Client: My site offers exposed strands where greasy side chains sit among long, positively charged ones, so an antibody has to cover the former while accommodating the latter. The target is a pterin-binding domain-containing protein from Aquificaceae.

Target sequence: MIEEKDLKEGKEFLILGYESENNPVVQKLKSMGLKEGKRVRILMKNGRVYLLKVDNTRIVIDKNLFQLLKKEVH

Starting antibody Fv: VH: EVQLQQSGAELVRAGSSVKMSCKASGYNFTGDLMNWVKQRPGQGLEWIGYILVGYSLAKYNEKFKGKTTLTVDKSSSTAYMQLRSLTSEDSAVYFCARDELNRKQPELDYWGQGTTLTVSS VL: DISMTQGTSSLSARLGDRVTISCRASQDISKEVNWYQQKPDGTVSLLIYYASNLHSGVPSRFSGSGSGTDYSLTISTLEQEDIATYFCQQSHYEPLTFGGGTKLEIK

I use HC and LC for the heavy and light chains, and numbering runs sequentially along each chain. How does the starting design sit?

Consultant: All the structures and binding effects here are computed, not measured. HC CDR-H2 covers target M44, V49 and V60, while CDR-H3 lies along target N56 to V60. Salt bridges join HC D99 to target R58 and LC E32 to target K53. Each mutant is compared with the incumbent, the best design so far.

Client: What does HC L101K, in CDR-H3, do?

Consultant: Computed binding goes down. Leucine rests against target V60, and lysine keeps that contact. The likely cost is a positive charge placed beside a hydrophobic side chain and near target R58.

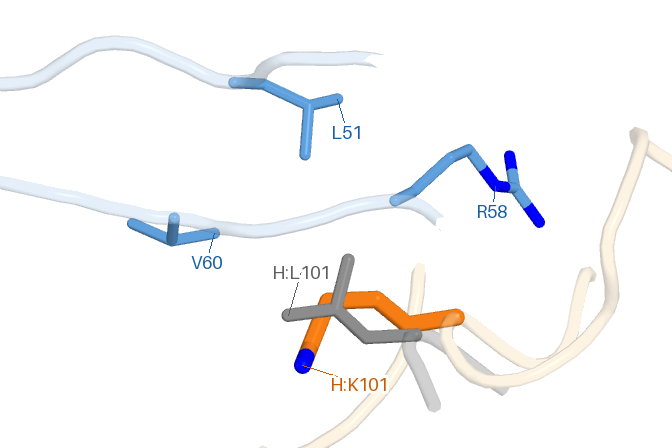
HC L101K is shown with target L51, R58 and V60, with the old side chain gray, the new one orange and target residues blue. Throughout, dashed lines are the polar contacts of just the one model drawn; the description keeps to bonds found in a majority of the models.

Client: How about HC Y55D with LC E32Q and Y93W?

Consultant: The modelled interaction gets weaker. In CDR-H2, HC D55 gains a salt bridge to target R48 and keeps V49, but loses the tyrosine's contact with V60. LC Q32 reduces the salt bridge with target K53 to a hydrogen bond and leaves N56. LC W93 lies against target R41 as tyrosine does. The new charge pair seems not to repay the losses, though no one substitution can be blamed.

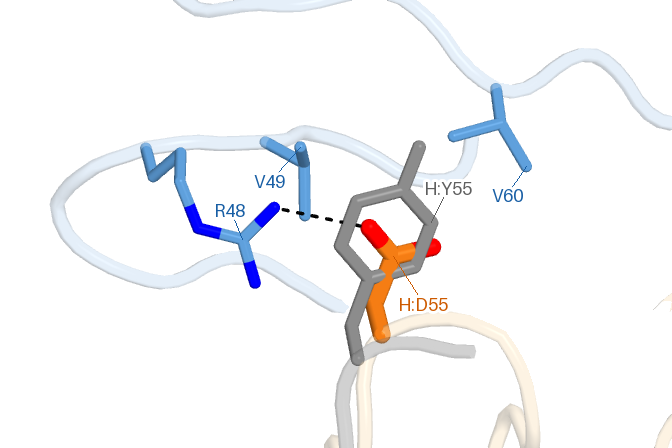
HC Y55D is shown with target R48, V49 and V60.

Client: And LC E32G alone, in CDR-L1?

Consultant: It is expected to reduce affinity. Glutamate pairs with target K53 and leans on N56, whereas glycine makes no lasting contact. This suggests the acidic side chain is useful opposite that lysine.

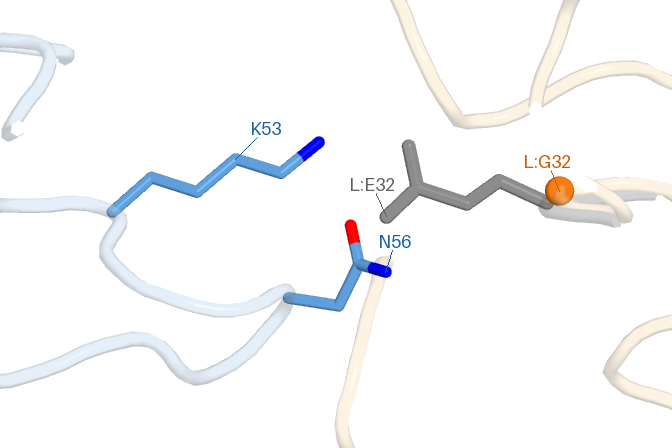
LC E32G is shown with target K53 and N56.

Client: What about HC L101Q?

Consultant: This substitution is predicted to impair binding. Glutamine only grazes target R58 and V60, and HC K104 loses its main-chain hydrogen bond to target T57. Since neutral glutamine and charged lysine both fall short, the position probably favors a nonpolar side chain.

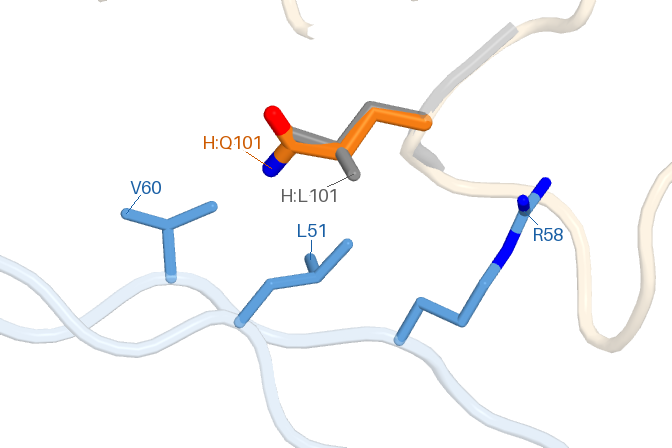
HC L101Q is shown with target L51, R58 and V60.

Client: Suppose HC K59Y accompanies HC L101Q?

Consultant: Computed binding drops sharply, with no reliable pose from which to read new contacts. In the incumbent, HC K59 of CDR-H2 hydrogen-bonds to the backbone of target L43 and lies against M44. L101Q alone costs less, so replacing that lysine probably adds to the damage.

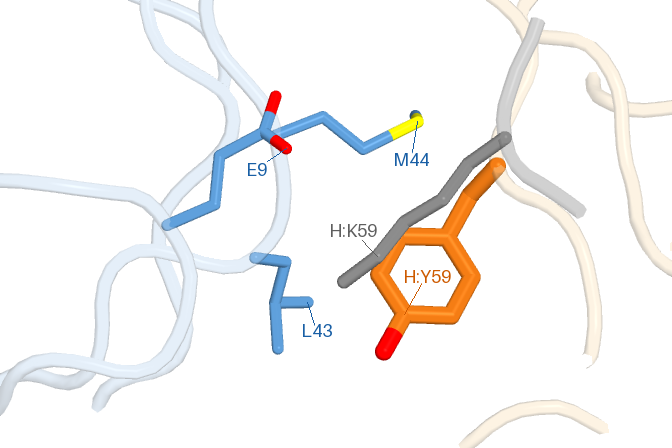
HC K59Y is shown with target E9, L43 and M44.

Client: What happens with HC L57R, K59W and R103W?

Consultant: The modelled interaction gets much weaker, and the pose is again too uncertain to interpret. The incumbent's HC L57 covers target M44, K45 and N46, while HC R103 merely brushes target N56 to R58. Arginine near target K45 could be repelled, and tryptophan cannot easily mimic the HC K59 amine, but both explanations are guesses.

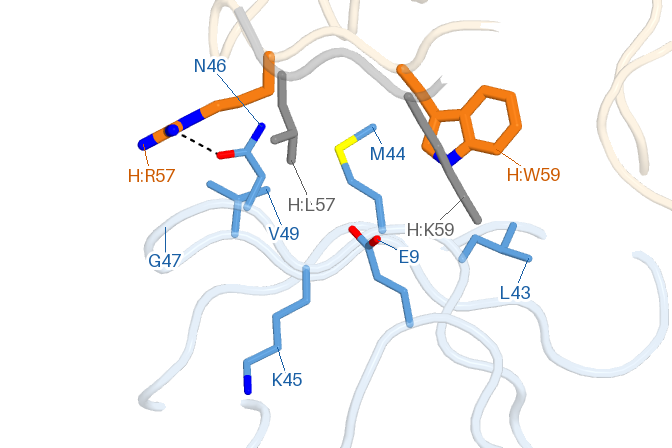
HC L57R and K59W are shown with target E9, L43, M44, K45, N46, G47 and V49.

Client: How does LC E94W, in CDR-L3, fare?

Consultant: Computed binding falls. Glutamate hardly reaches target L43, and tryptophan finds no stable partner. HC K59 gains a salt bridge to target E9, but LC Y93 leaves target R41 and HC K104 loses its backbone bond to target T57. The bulky ring may be disturbing its neighbors.

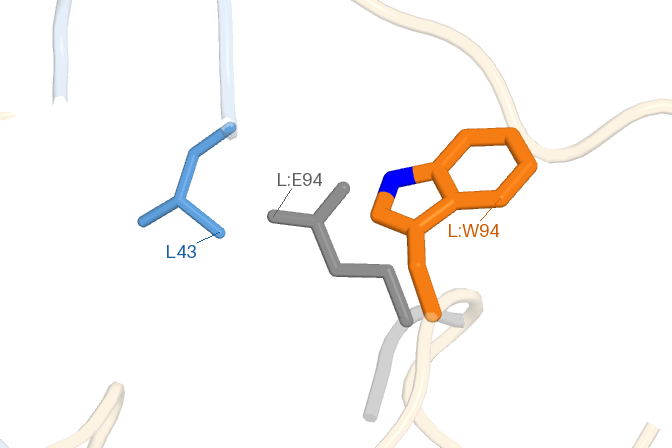
LC E94W is shown with target L43.

Client: And its neighbor, LC Y93F?

Consultant: Computed binding is essentially unchanged, so the starting design remains the incumbent. Either ring rests on target R41, suggesting the hydroxyl adds little in this setting.

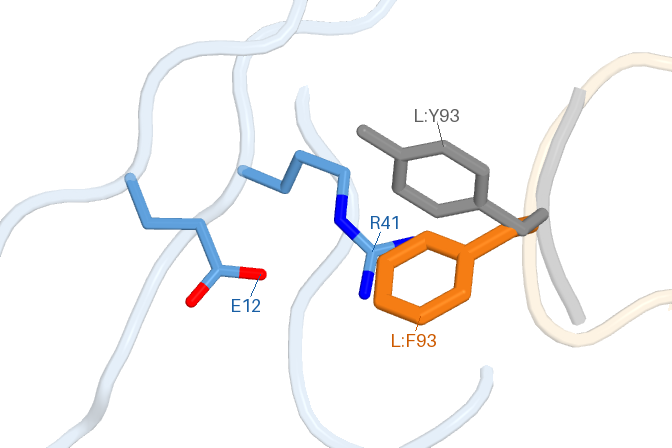
LC Y93F is shown with target E12 and R41.

Client: What does HC N102Y, in CDR-H3, do?

Consultant: It is predicted to improve binding and becomes the incumbent. Asparagine has no regular partner, whereas tyrosine reaches target I59. HC L101 also settles against target R58 and HC Q105 against target N56, although the bond between HC K104 and target T57 goes. Covering more hydrophobic strand surface with a ring plausibly explains the gain.

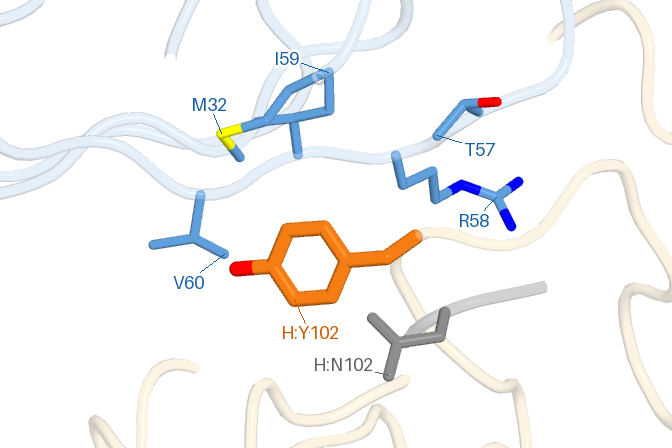
HC N102Y is shown with target M32, T57, R58, I59 and V60.

Client: What about HC L57M with Q105G?

Consultant: The modelled interaction gets stronger, and both substitutions carry forward. Methionine retains leucine's contacts with target M44, K45 and N46 and adds V49, while glycine gives up most of glutamine's contact with target N56. Elsewhere, HC Y50 meets target L51, HC E107 meets target R58, and HC Y102 hydrogen-bonds to the target V60 backbone. Methionine's reach or glycine's flexibility could be responsible.

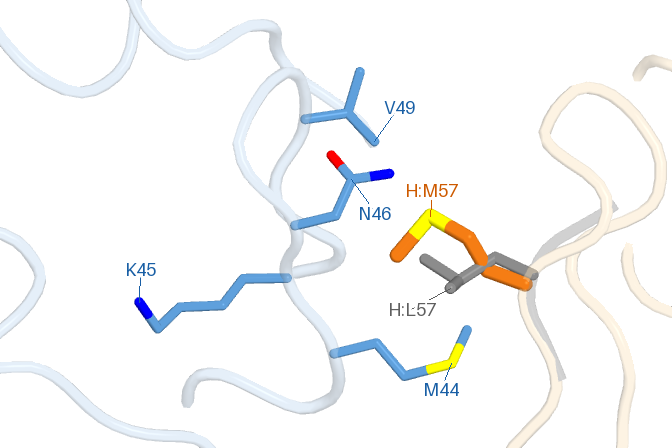
HC L57M is shown with target M44, K45, N46 and V49.

Client: How about HC Y50F, A58F and K104S?

Consultant: Together they are expected to reduce affinity. HC F50 still covers target M44 and L51. Like the residues they replace, HC F58 only skims target M44, and HC S104 target N56 and T57. The backbone of LC H92 loses a hydrogen bond to target K53, but the local contacts offer no clear explanation.

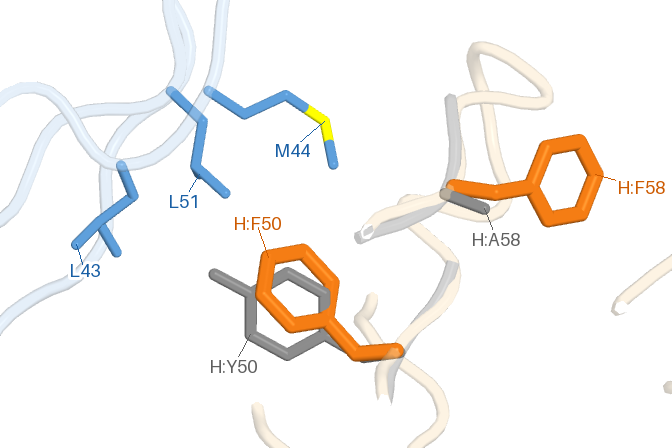
HC Y50F and A58F are shown with target L43, M44 and L51.

Client: And HC L101Y, G105I and P106K, all in CDR-H3?

Consultant: Computed binding goes down. Tyrosine extends leucine's contact with target R58 to L51 and V60, isoleucine engages target N56, and lysine, like proline, scarcely meets target R58. However, HC Y50 leaves target L51, and HC Y102 loses its hydrogen bonds to the backbone of target R58 and V60. The added bulk may pull the loop out of alignment with the strand.

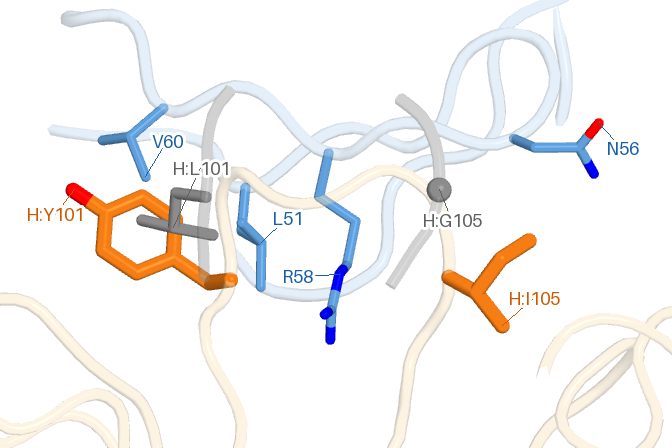
HC L101Y and G105I are shown with target L51, N56, R58 and V60.

Client: What does HC R103H do?

Consultant: The modelled interaction stays about the same, and the incumbent stands. Both side chains sit at the fringe of target N56 and T57. Target R58 gains contact with HC P106 and loses its salt bridge to HC E107, so that charge pair may be dispensable.

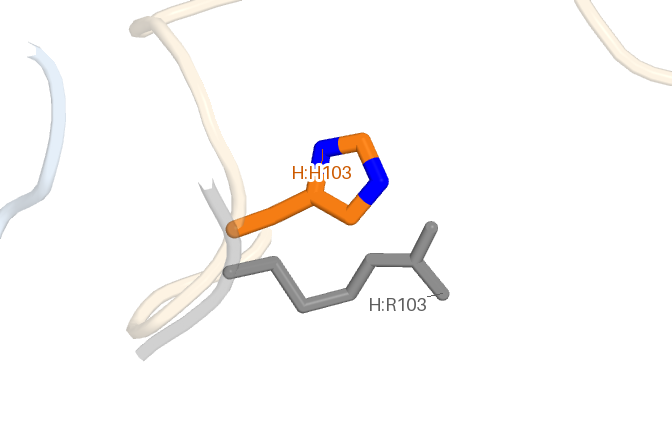
HC R103H is shown, with no target residue near enough to be drawn.

Client: What about HC R103I, P106I and E107R?

Consultant: This mutant is expected to enhance affinity and takes over as the incumbent. HC I103 stays peripheral, and HC R107 gives up glutamate's salt bridge to target R58 without finding another partner. HC I106, however, nestles against target K53, N56, T57 and R58, and its backbone hydrogen-bonds with N56. Unlike proline, isoleucine has a backbone NH to donate, making it the likeliest contributor, although it is not tested alone. HC L33 also gains target R58 and HC L101 regains target V60, while LC S91 and H92 lose backbone bonds to target K53.

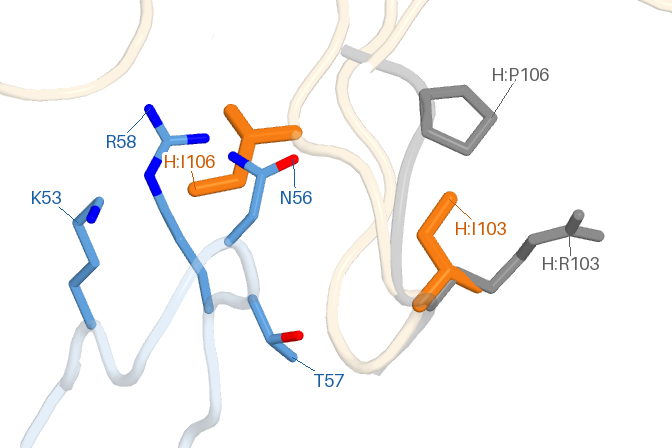
HC P106I and R103I are shown with target K53, N56, T57 and R58, with the old binder laid onto the new pose.

Client: How do HC Y55I, D99V and K104Y fare?

Consultant: They are predicted to impair binding severely. Isoleucine only brushes target N46, R48 and V49, where tyrosine covers V49 and V60. Valine cannot keep aspartate's salt bridge to target R58, and HC position 104 stays marginal. HC K59 also slips off target M44, and HC L101 off target V60. Losing aromatic cover and a charge pair together probably accounts for the drop.

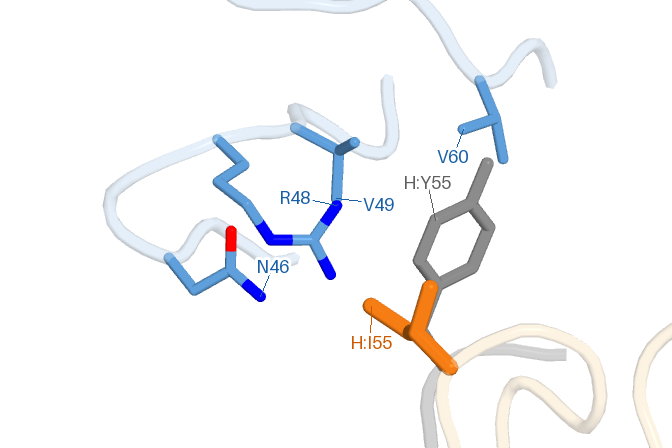
HC Y55I is shown with target N46, R48, V49 and V60.

Client: And HC L52M with L101W?

Consultant: The modelled interaction gets weaker. In CDR-H2, methionine keeps target M44 and V60 and adds L51. Tryptophan keeps target R58 and V60, and HC Y102 also comes to rest on V60. These contacts do not explain the decline, though crowding is conceivable.

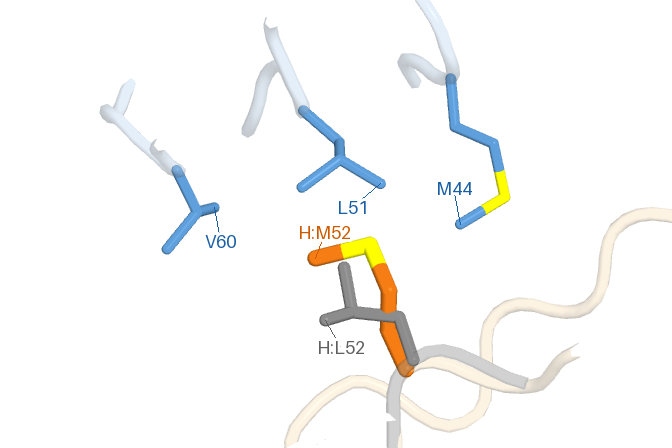
HC L52M is shown with target M44, L51 and V60.

Client: What happens with HC L33E, K59I and G105N?

Consultant: Computed binding goes down steeply. In CDR-H1, glutamate adds a salt bridge to leucine's contact with target R58. Isoleucine touches target L43 and M44 but loses lysine's hydrogen bond to the L43 backbone, and asparagine keeps only part of glycine's backbone bonding to target N56. HC Y50 shifts from target M44 toward R58, HC I106 leaves target T57, and LC E32 loses its salt bridge to target K53. A few new contacts elsewhere apparently cannot offset this rearrangement, and its cause is not isolated.

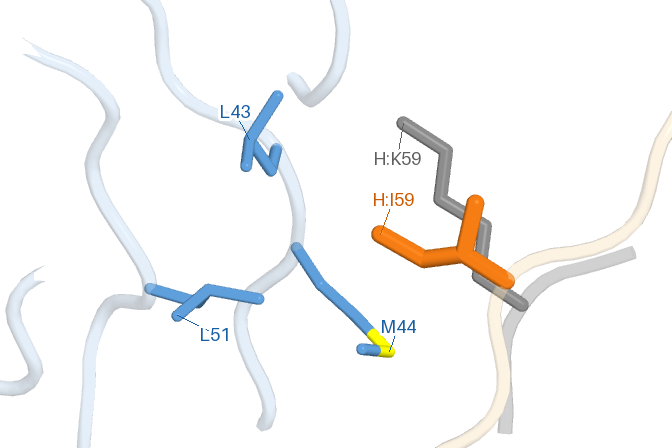
HC K59I is shown with target L43, M44 and L51.

Client: Which design comes out best overall?

Consultant: It is the one carrying HC L57M, N102Y, R103I, Q105G, P106I and E107R, with LC unchanged. Its predicted binding is far stronger than the starting design's, and its interface is modelled with confidence.

Final sequence: VH: EVQLQQSGAELVRAGSSVKMSCKASGYNFTGDLMNWVKQRPGQGLEWIGYILVGYSMAKYNEKFKGKTTLTVDKSSSTAYMQLRSLTSEDSAVYFCARDELYIKGIRLDYWGQGTTLTVSS VL: DISMTQGTSSLSARLGDRVTISCRASQDISKEVNWYQQKPDGTVSLLIYYASNLHSGVPSRFSGSGSGTDYSLTISTLEQEDIATYFCQQSHYEPLTFGGGTKLEIK

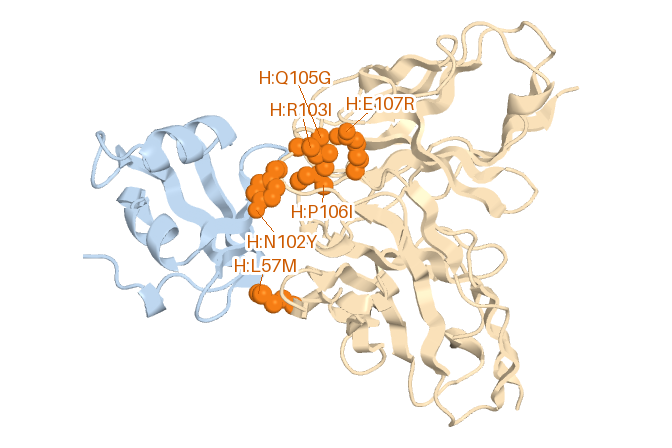
The whole final complex is shown with the target pale blue, the binder pale orange and side chains that differ from the start as orange spheres.

Client: So what does this target want from a binder?

Consultant: The predictions favor nonpolar cover over target M44, V49, L51 and V60, supplied by aromatic HC Y50 and Y55 and aliphatic HC L52, M57 and L101. They also favor a CDR-H3 that follows the target backbone. HC Y102 bonds to the main chain of target R58 and V60 while covering I59 and M32, and HC G105 and I106 bond to target N56.

Around that core, they favor acids at HC 99 and LC 32, facing target R58 and K53, and a ring at LC 93 against target R41. Lysine at HC 59 looks worth keeping for its bond to target L43, since every mutant replacing it has much weaker computed binding, though each includes other substitutions.

They disfavor polar side chains at HC 101, stripping LC 32, and tryptophan at LC 94. Large rings at HC 101 also look unpromising, though they appear only in combinations. Avoid adding a salt bridge or extra bulk at the expense of existing packing and backbone hydrogen bonds.